The capsid protein of Enterobacteria phage fr poses a mixed chemical problem. The site examined here includes a strand edge whose backbone groups need hydrogen-bond partners, hydrophobic side chains on that strand and the neighbouring helices, and a polar turn to one side. A small binder has to meet these surfaces with a single fold.

Target sequence: ASNFEEFVLVDNGGTGDVKVAPSNFANGVAEWISSNSRSQAYKVTCSVRQSSANNRKYTVKVEVPKVATQVQGGVELPVAAWRSYMNMELTIPVFATNDDCALIVKALQGTFKTGNPIATAIAANSGIY

Starting minibinder sequence: GWMVFPDVEEAKEKGMKLAEEVENEKDREAFKEMIENLSPEPGIILVFKFSPNFYVIIKIFIS

The two are predicted to dock like this:
């Protein structure tokens, strides 16, 4: 089965979920995009390459739109004001086992789990203290 | 768990010291390569020790 499938990027309890669907897979870069217009869309990309003799590097980028409103012809319309880019570079030895990789994924999940220090700091726009 | 470094310079300095403690040659070279190839952009560096012999690095940055 393919892992290039739609997924929920932002879980808001169903109604407000942000889902991203496969939109492009060129030059080794997989891309998912939300159903909005291009300027208002969330976008995720992922690529994998051997970055050195002994390592593979996953590069994951998440683009988050900031949507604002403007009045045009007496009607409020949503427009994209700017975009934030969140980038992750995960480097793993080529000799890592599947079990090693599974543990790495669990550790990554824990790092950003709601309530844990790093997630709390990001959500509060603060540092670690 | 993860060791957290606030910038690339500190990660390189402390990472190379950690790498010299790795006994297995292939694991040591892999970790040194990870450190040497950190991208220069500002960001948070997370280093995880899986066993005495091998490490994984994650770099996260926002632009």
């Amino acid at each position: 089965a393919s892992n290039f499938e739609e997924f929920v990027l932002v879980d808001n309890g169903g109604t407000g979920d942000v889902k991203v669907a496969p939109s492009n897979f060129a030059n080794g870069v997989a891309e998912w995009i939300s159903s909005n217009s291009r300027s208002q869309a969330y976008k995720v990309t992922c690529s994998v390459r051997q970055s050195s003799a002994n390592n593979r590097k996953y590069t994951v980028k998440v683009e988050v739109p900031k949507v604002a409103t403007q009045v045009q012809g007496g009607v409020e319309l949503p427009v994209a004001a700017w975009r934030s880019y969140m980038n992750m570079e995960l480097t793993i030895p080529v000799f890592a086992t599947n079990d090693d990789c599974a543990l790495i994924v669990k550790a990554l999940q824990g790092t950003f789990k709601t309530g844990n220090p790093i997630a709390t700091a990001i959500a509060a726009n603060s540092g670690i203290y | 768990g993860w060791m957290v470094f606030p910038d690339v310079e500190e990660a390189k300095e402390k990472g190379m010291k950690l790498a010299e403690e790795v006994e297995n040659e292939k694991d040591r070279e892999a970790f040194k390569e990870m450190i040497e190839n950190l991208s220069p952009e500002p960001g948070i560096i997370l280093v995880f020790k899986f066993s005495p012999n091998f490490y994984v690095i994650i770099k996260i940055f926002i632009s």

All structures and binding outcomes here were computed, not measured.

In the starting model, the binder's third strand paired with the backbone of target Tyr85, Asn87, Glu89 and Thr91. Binder Val56, Ile58, Ile60 and Ile62 faced hydrophobic target residues, while the binder's second helix lay against target Ser52, Asn54, Asn55 and Phe95. Every substitution below was in the binder, and each mutant was made from and compared with the reference, meaning the best design up to that point.

Relative to the starting reference, Ser39→Asp + Ile58→Leu weakened the predicted interaction. Binder Ser39 had hydrogen-bonded to target Glu89, and binder Ile58 had rested on target Met88, Leu90 and Leu108. The mutant could not be placed reliably, so repulsion between the new aspartate and target Glu89 was only a possible explanation.

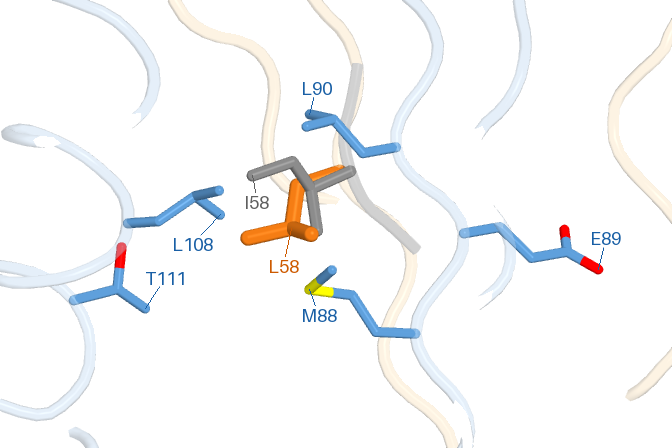
Ile58→Leu, with the old side chain gray, the new one orange, and target Met88, Glu89, Leu90, Leu108 and Thr111 blue. Each close-up shows one of several predicted models, with close polar atoms joined by dashes; a bond that most other predictions lack is treated as absent in the text.

The Phe61→Thr + Ser63→His mutant was modelled to engage the target about as strongly as the reference, which was kept. Both positions retained their backbone hydrogen bonds, to target Asn87 and Tyr85 respectively. The histidine also leaned on that tyrosine, while binder Ile62 lost touch with target Met86. Strand pairing uses main-chain atoms, which probably explained the tolerance.

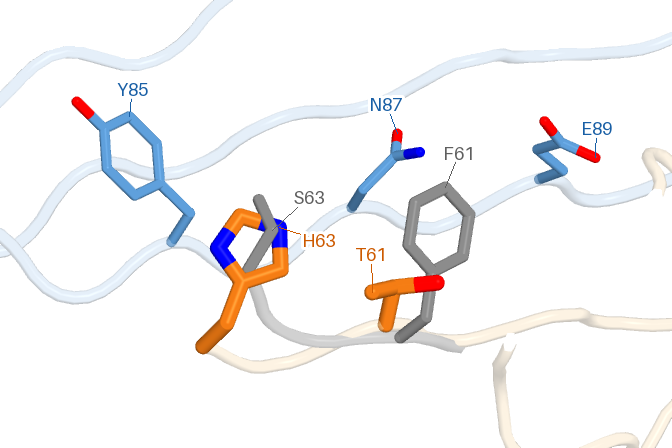
Phe61→Thr + Ser63→His beside target Tyr85, Asn87 and Glu89.

With Ala30→His + Phe61→His, the complex was expected to form less readily. Binder Ala30 had sat against target Phe95, its backbone bonded to target Asn55. Histidine may have been too bulky there, but no dependable structure emerged to show it.

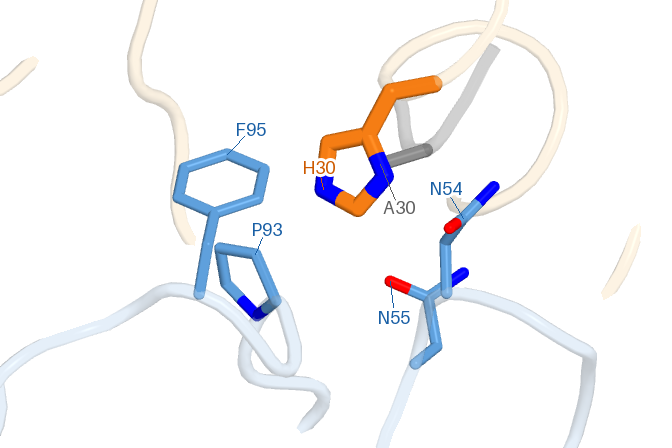
Ala30→His with target Asn54, Asn55, Pro93 and Phe95.

Met34→Ile + Ile58→Val was predicted to weaken binding, and left the binder's placement uncertain. Binder Met34 had stretched across target Asn55, Thr91, Ile92 and Pro93. Both replacements have less reach than the originals, so they may have left space unfilled.

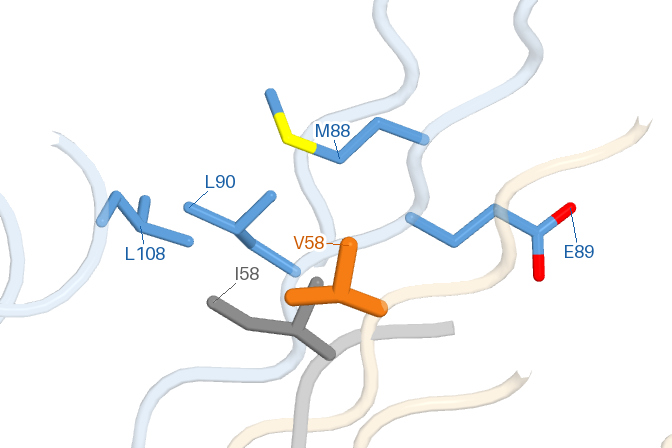
Ile58→Val with target Met88, Glu89, Leu90 and Leu108.

Compared with the reference, Glu33→Thr + Met34→Ser made the computed interaction weaker. Binder Glu33 had hydrogen-bonded to target Ser52 and Asn54. The shorter side chains plausibly gave up those bonds and the methionine's packing, although the mutant's geometry was unreliable.

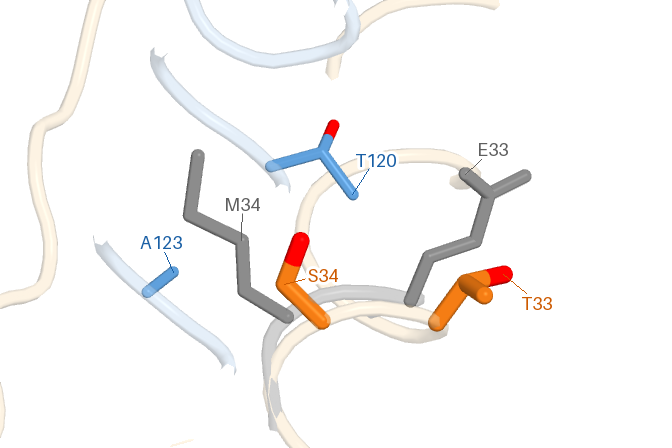
Glu33→Thr + Met34→Ser, with the old binder overlaid on the new pose, near target Thr120 and Ala123.

The Lys26→Glu + Ile58→Lys mutant was predicted to engage the target less strongly, and had no well-defined binding position. Binder Lys26 had lain against target Phe95. Burying a charge among the hydrophobic neighbours of binder position 58 would probably be costly, but the charge reversal at position 26 could also have mattered.

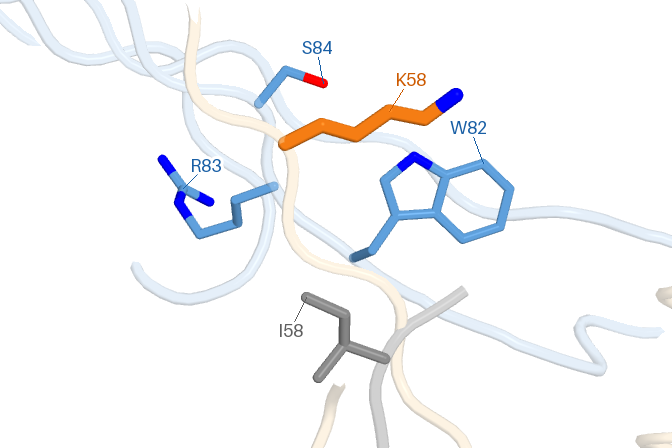
Ile58→Lys, with the old binder overlaid on the new pose, near target Trp82, Arg83 and Ser84.

After Glu33→Gln + Ser63→Asn, the complex was expected to form less readily. Glutamine could in principle still bond to target Ser52 and Asn54, and binder Ser63 had held target Tyr85 through its backbone. With no trustworthy model of the mutant, the contacts did not explain the loss.

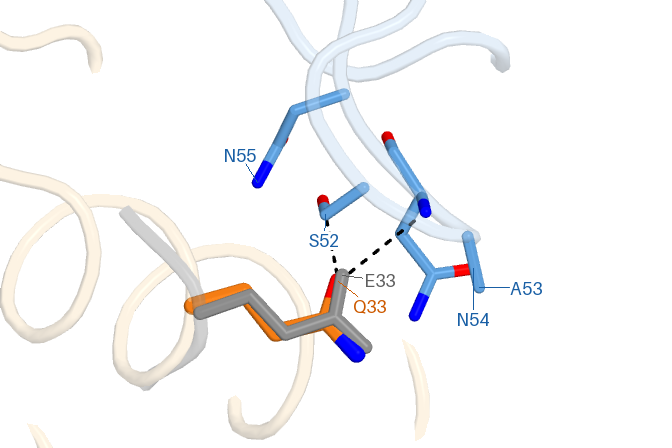
Glu33→Gln beside target Ser52, Ala53, Asn54 and Asn55.

In the calculations, Met34→Asn + Tyr55→Phe weakened predicted binding and gave no convincing complex. Binder Tyr55 had only grazed target Pro93, making the loss of methionine's broad nonpolar contact the likelier cause. Isoleucine, serine and asparagine at binder position 34 had each appeared in a poorer mutant, though never alone.

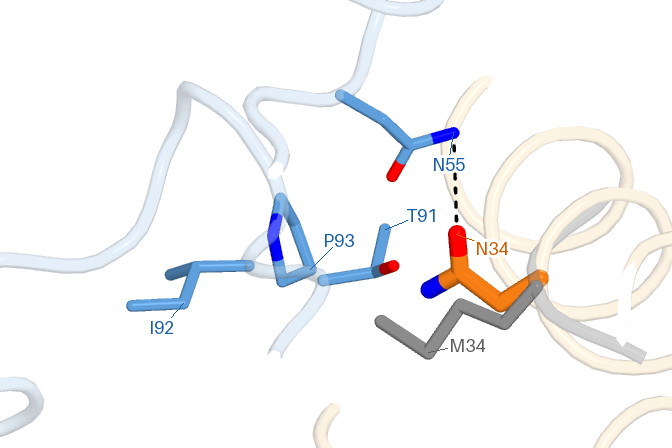
Met34→Asn with target Asn55, Thr91, Ile92 and Pro93.

Relative to the reference, Asn37→Asp + Val56→Lys made the modelled interaction weaker. Binder Asn37 had only brushed target Ser51, Ser52 and Lys57, whereas binder Val56 had pressed against target Ile104. The new arrangement was uncertain, but a charged lysine seemed ill suited to that hydrophobic spot.

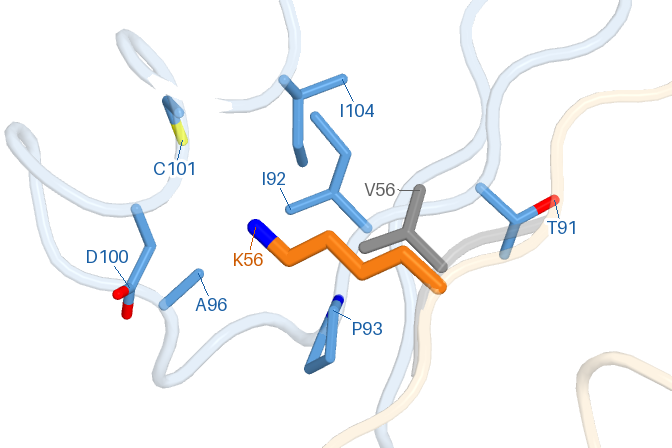
Val56→Lys among target Ile92, Pro93, Ala96, Asp100 and Ile104.

The Asp27→His + Phe61→Gln mutant was predicted to engage the target far more strongly, and became the reference. Binder His27 touched target Phe95 as the aspartate had, binder Gln61 kept the backbone pairing with target Asn87, and binder Lys26 gained a hydrogen bond to target Asn54. Histidine may suit an aromatic neighbour better than a carboxylate does, but these modest contact changes did not fully explain so large a gain.

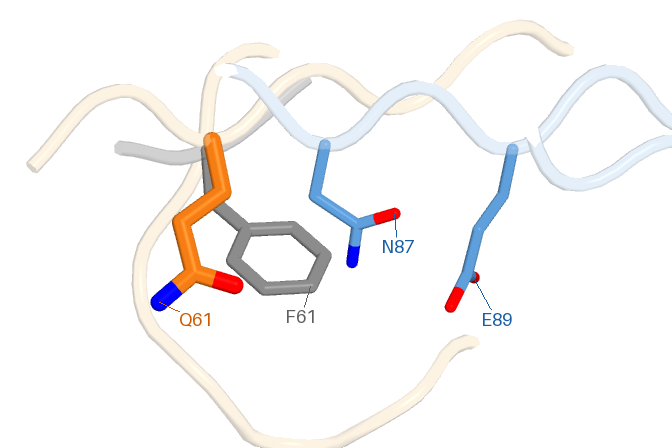
Phe61→Gln beside target Asn87 and Glu89.

With Ser39→Asp + Ile58→Leu on this new background, the complex was expected to form about as readily, and the reference stood. The leucine kept isoleucine's partners and added target Phe112, but the aspartate sat near the like charge of target Glu89. Binder Lys26 lost its new bond, and binder Ile60 lost contact with target Met86 and Met88. The same pair had fared worse earlier, so its effect evidently depended on the surrounding sequence.

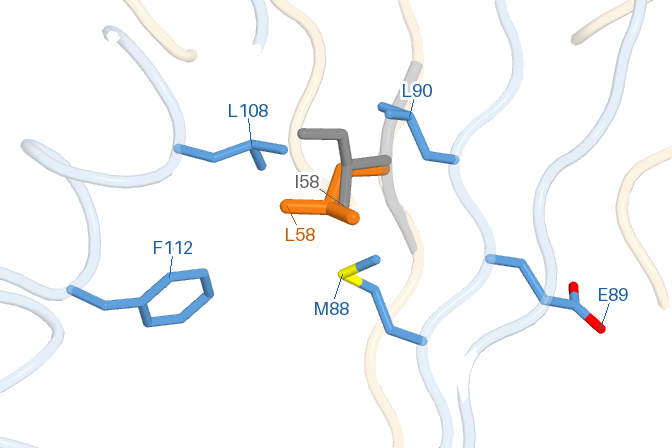
Ile58→Leu with target Met88, Glu89, Leu90, Leu108 and Phe112.

Asn37→Asp + Ile58→Trp was predicted to leave binding essentially unchanged, and was not carried forward. The aspartate formed a salt bridge with target Lys57, and the tryptophan extended to target Thr111 and Phe112. These gains may have been offset, since binder Ile60 left target Met86 and Met88 and binder Glu41 approached target Glu89.

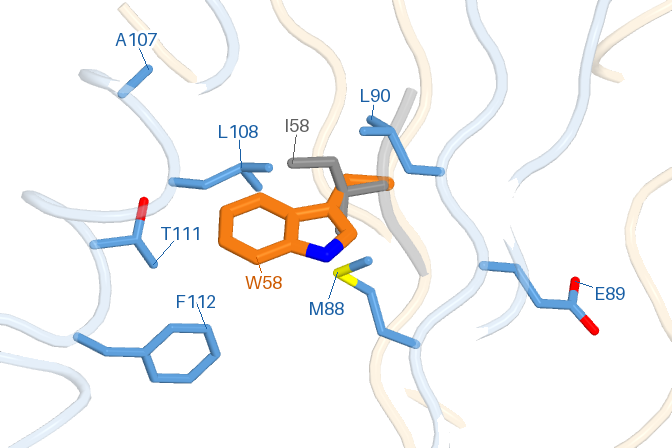
Ile58→Trp among target Met88, Leu90, Leu108, Thr111 and Phe112.

Against the reference, Phe54→Leu + Gln61→Ser made the computed interaction neither clearly stronger nor weaker, and was set aside. The leucine held target Pro93, Phe95 and Asp100 but lost Ala96, while the serine preserved backbone pairing with target Asn87. This suggested that neither original side chain was essential.

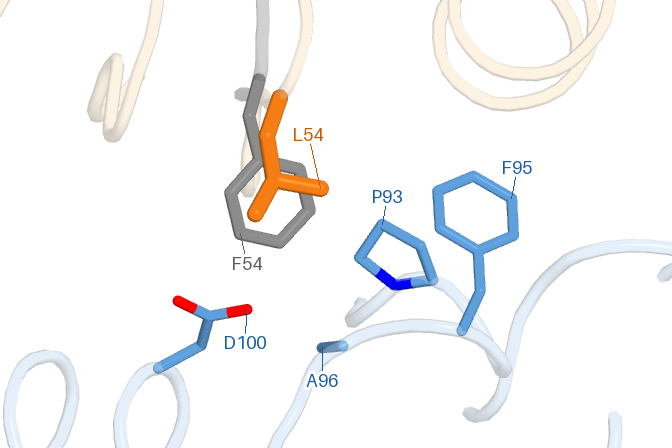
Phe54→Leu with target Pro93, Phe95, Ala96 and Asp100.

The Asn37→Glu + Ile58→Leu mutant was modelled to engage the target more strongly, and replaced the reference. Where asparagine had hardly made contact, binder Glu37 hydrogen-bonded to target Ser51 and Asn55 and lay along target Lys57, bonding to it through the binder backbone. The leucine again reached target Phe112. Glutamate's extra length was a plausible source of the gain, but the leucine might also have helped once free of binder Asp39.

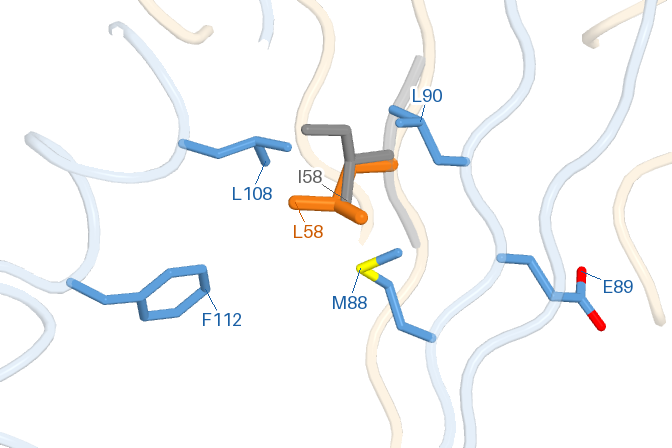
Ile58→Leu beside target Met88, Glu89, Leu90, Leu108 and Phe112.

With Glu37→His + Val56→His, the complex was expected to form far less readily, so the reference stayed. Binder His37 kept the backbone bond to target Lys57 but lost the bonds to target Ser51 and Asn55. Binder His56 touched target Ile92 and Pro93 as well as Ile104, and binder Leu58 lost target Phe112. A polar ring in that hydrophobic space may have cost more than its added contacts returned.

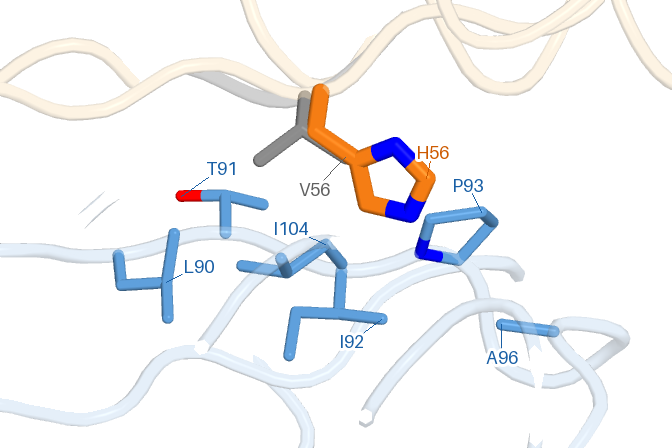
Val56→His among target Leu90, Ile92, Pro93, Ala96 and Ile104.

Trp2→Phe + Phe48→Tyr was predicted to strengthen binding, and both substitutions were kept. Binder Trp2 had contacted target Ala107 and Leu108 and hydrogen-bonded to target Thr111. Now binder Tyr48 supplied a bond to that threonine while staying against target Ala107, and binder Phe2 met target Ile118. The substitutions appeared complementary, with the tyrosine hydroxyl taking over the tryptophan's polar role.

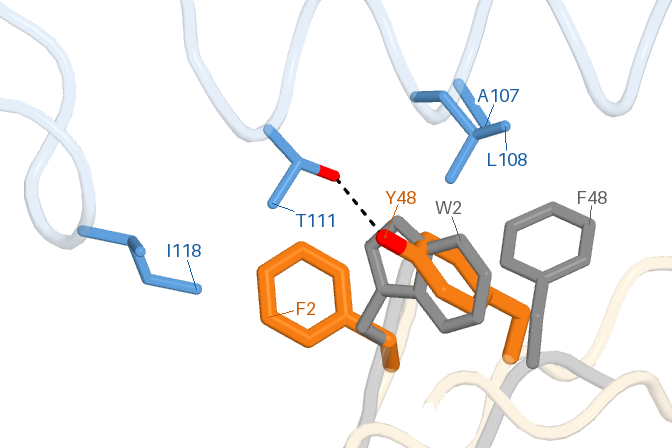
Trp2→Phe + Phe48→Tyr with target Ala107, Leu108, Thr111 and Ile118.

This mutant was the best design overall, with predicted binding far better than the start's. It carried Trp2→Phe + Asp27→His + Asn37→Glu + Phe48→Tyr + Ile58→Leu + Phe61→Gln, and its interface was modelled with confidence.

Final sequence: GFMVFPDVEEAKEKGMKLAEEVENEKHREAFKEMIEELSPEPGIILVYKFSPNFYVILKIQIS

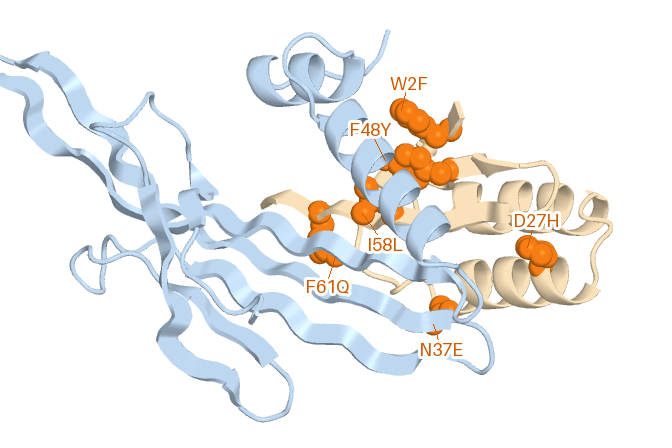
The final complex, with the target pale blue, the binder pale orange and side chains that differ from the start as orange spheres.

The predictions favored a binder whose positions 57, 59, 61 and 63 paired with the target strand through the backbone, with some freedom of side chain at 61 and 63. They favored hydrophobic residues in between: a compact valine at 56 against target Ile104, leucine at 58 against target Met88, Leu90 and Phe112, and the unvaried isoleucines at 60 and 62. Binder Phe2, Leu46, Tyr48, Phe50 and Phe54 covered the target helices, with the tyrosine bonding to target Thr111. On the binder's second helix, the preferred set was histidine at 27 and a small alanine at 30 beside target Phe95, a flexible methionine at 34, and glutamates at 33 and 37 reaching the target's serines and asparagines.

Because substitutions came in pairs, the things to avoid remained inferences. The predictions argued against lysine at binder position 56 or 58, histidine at 30, 37 or 56, replacement of binder Glu33 or Met34, and added negative charge near target Glu89.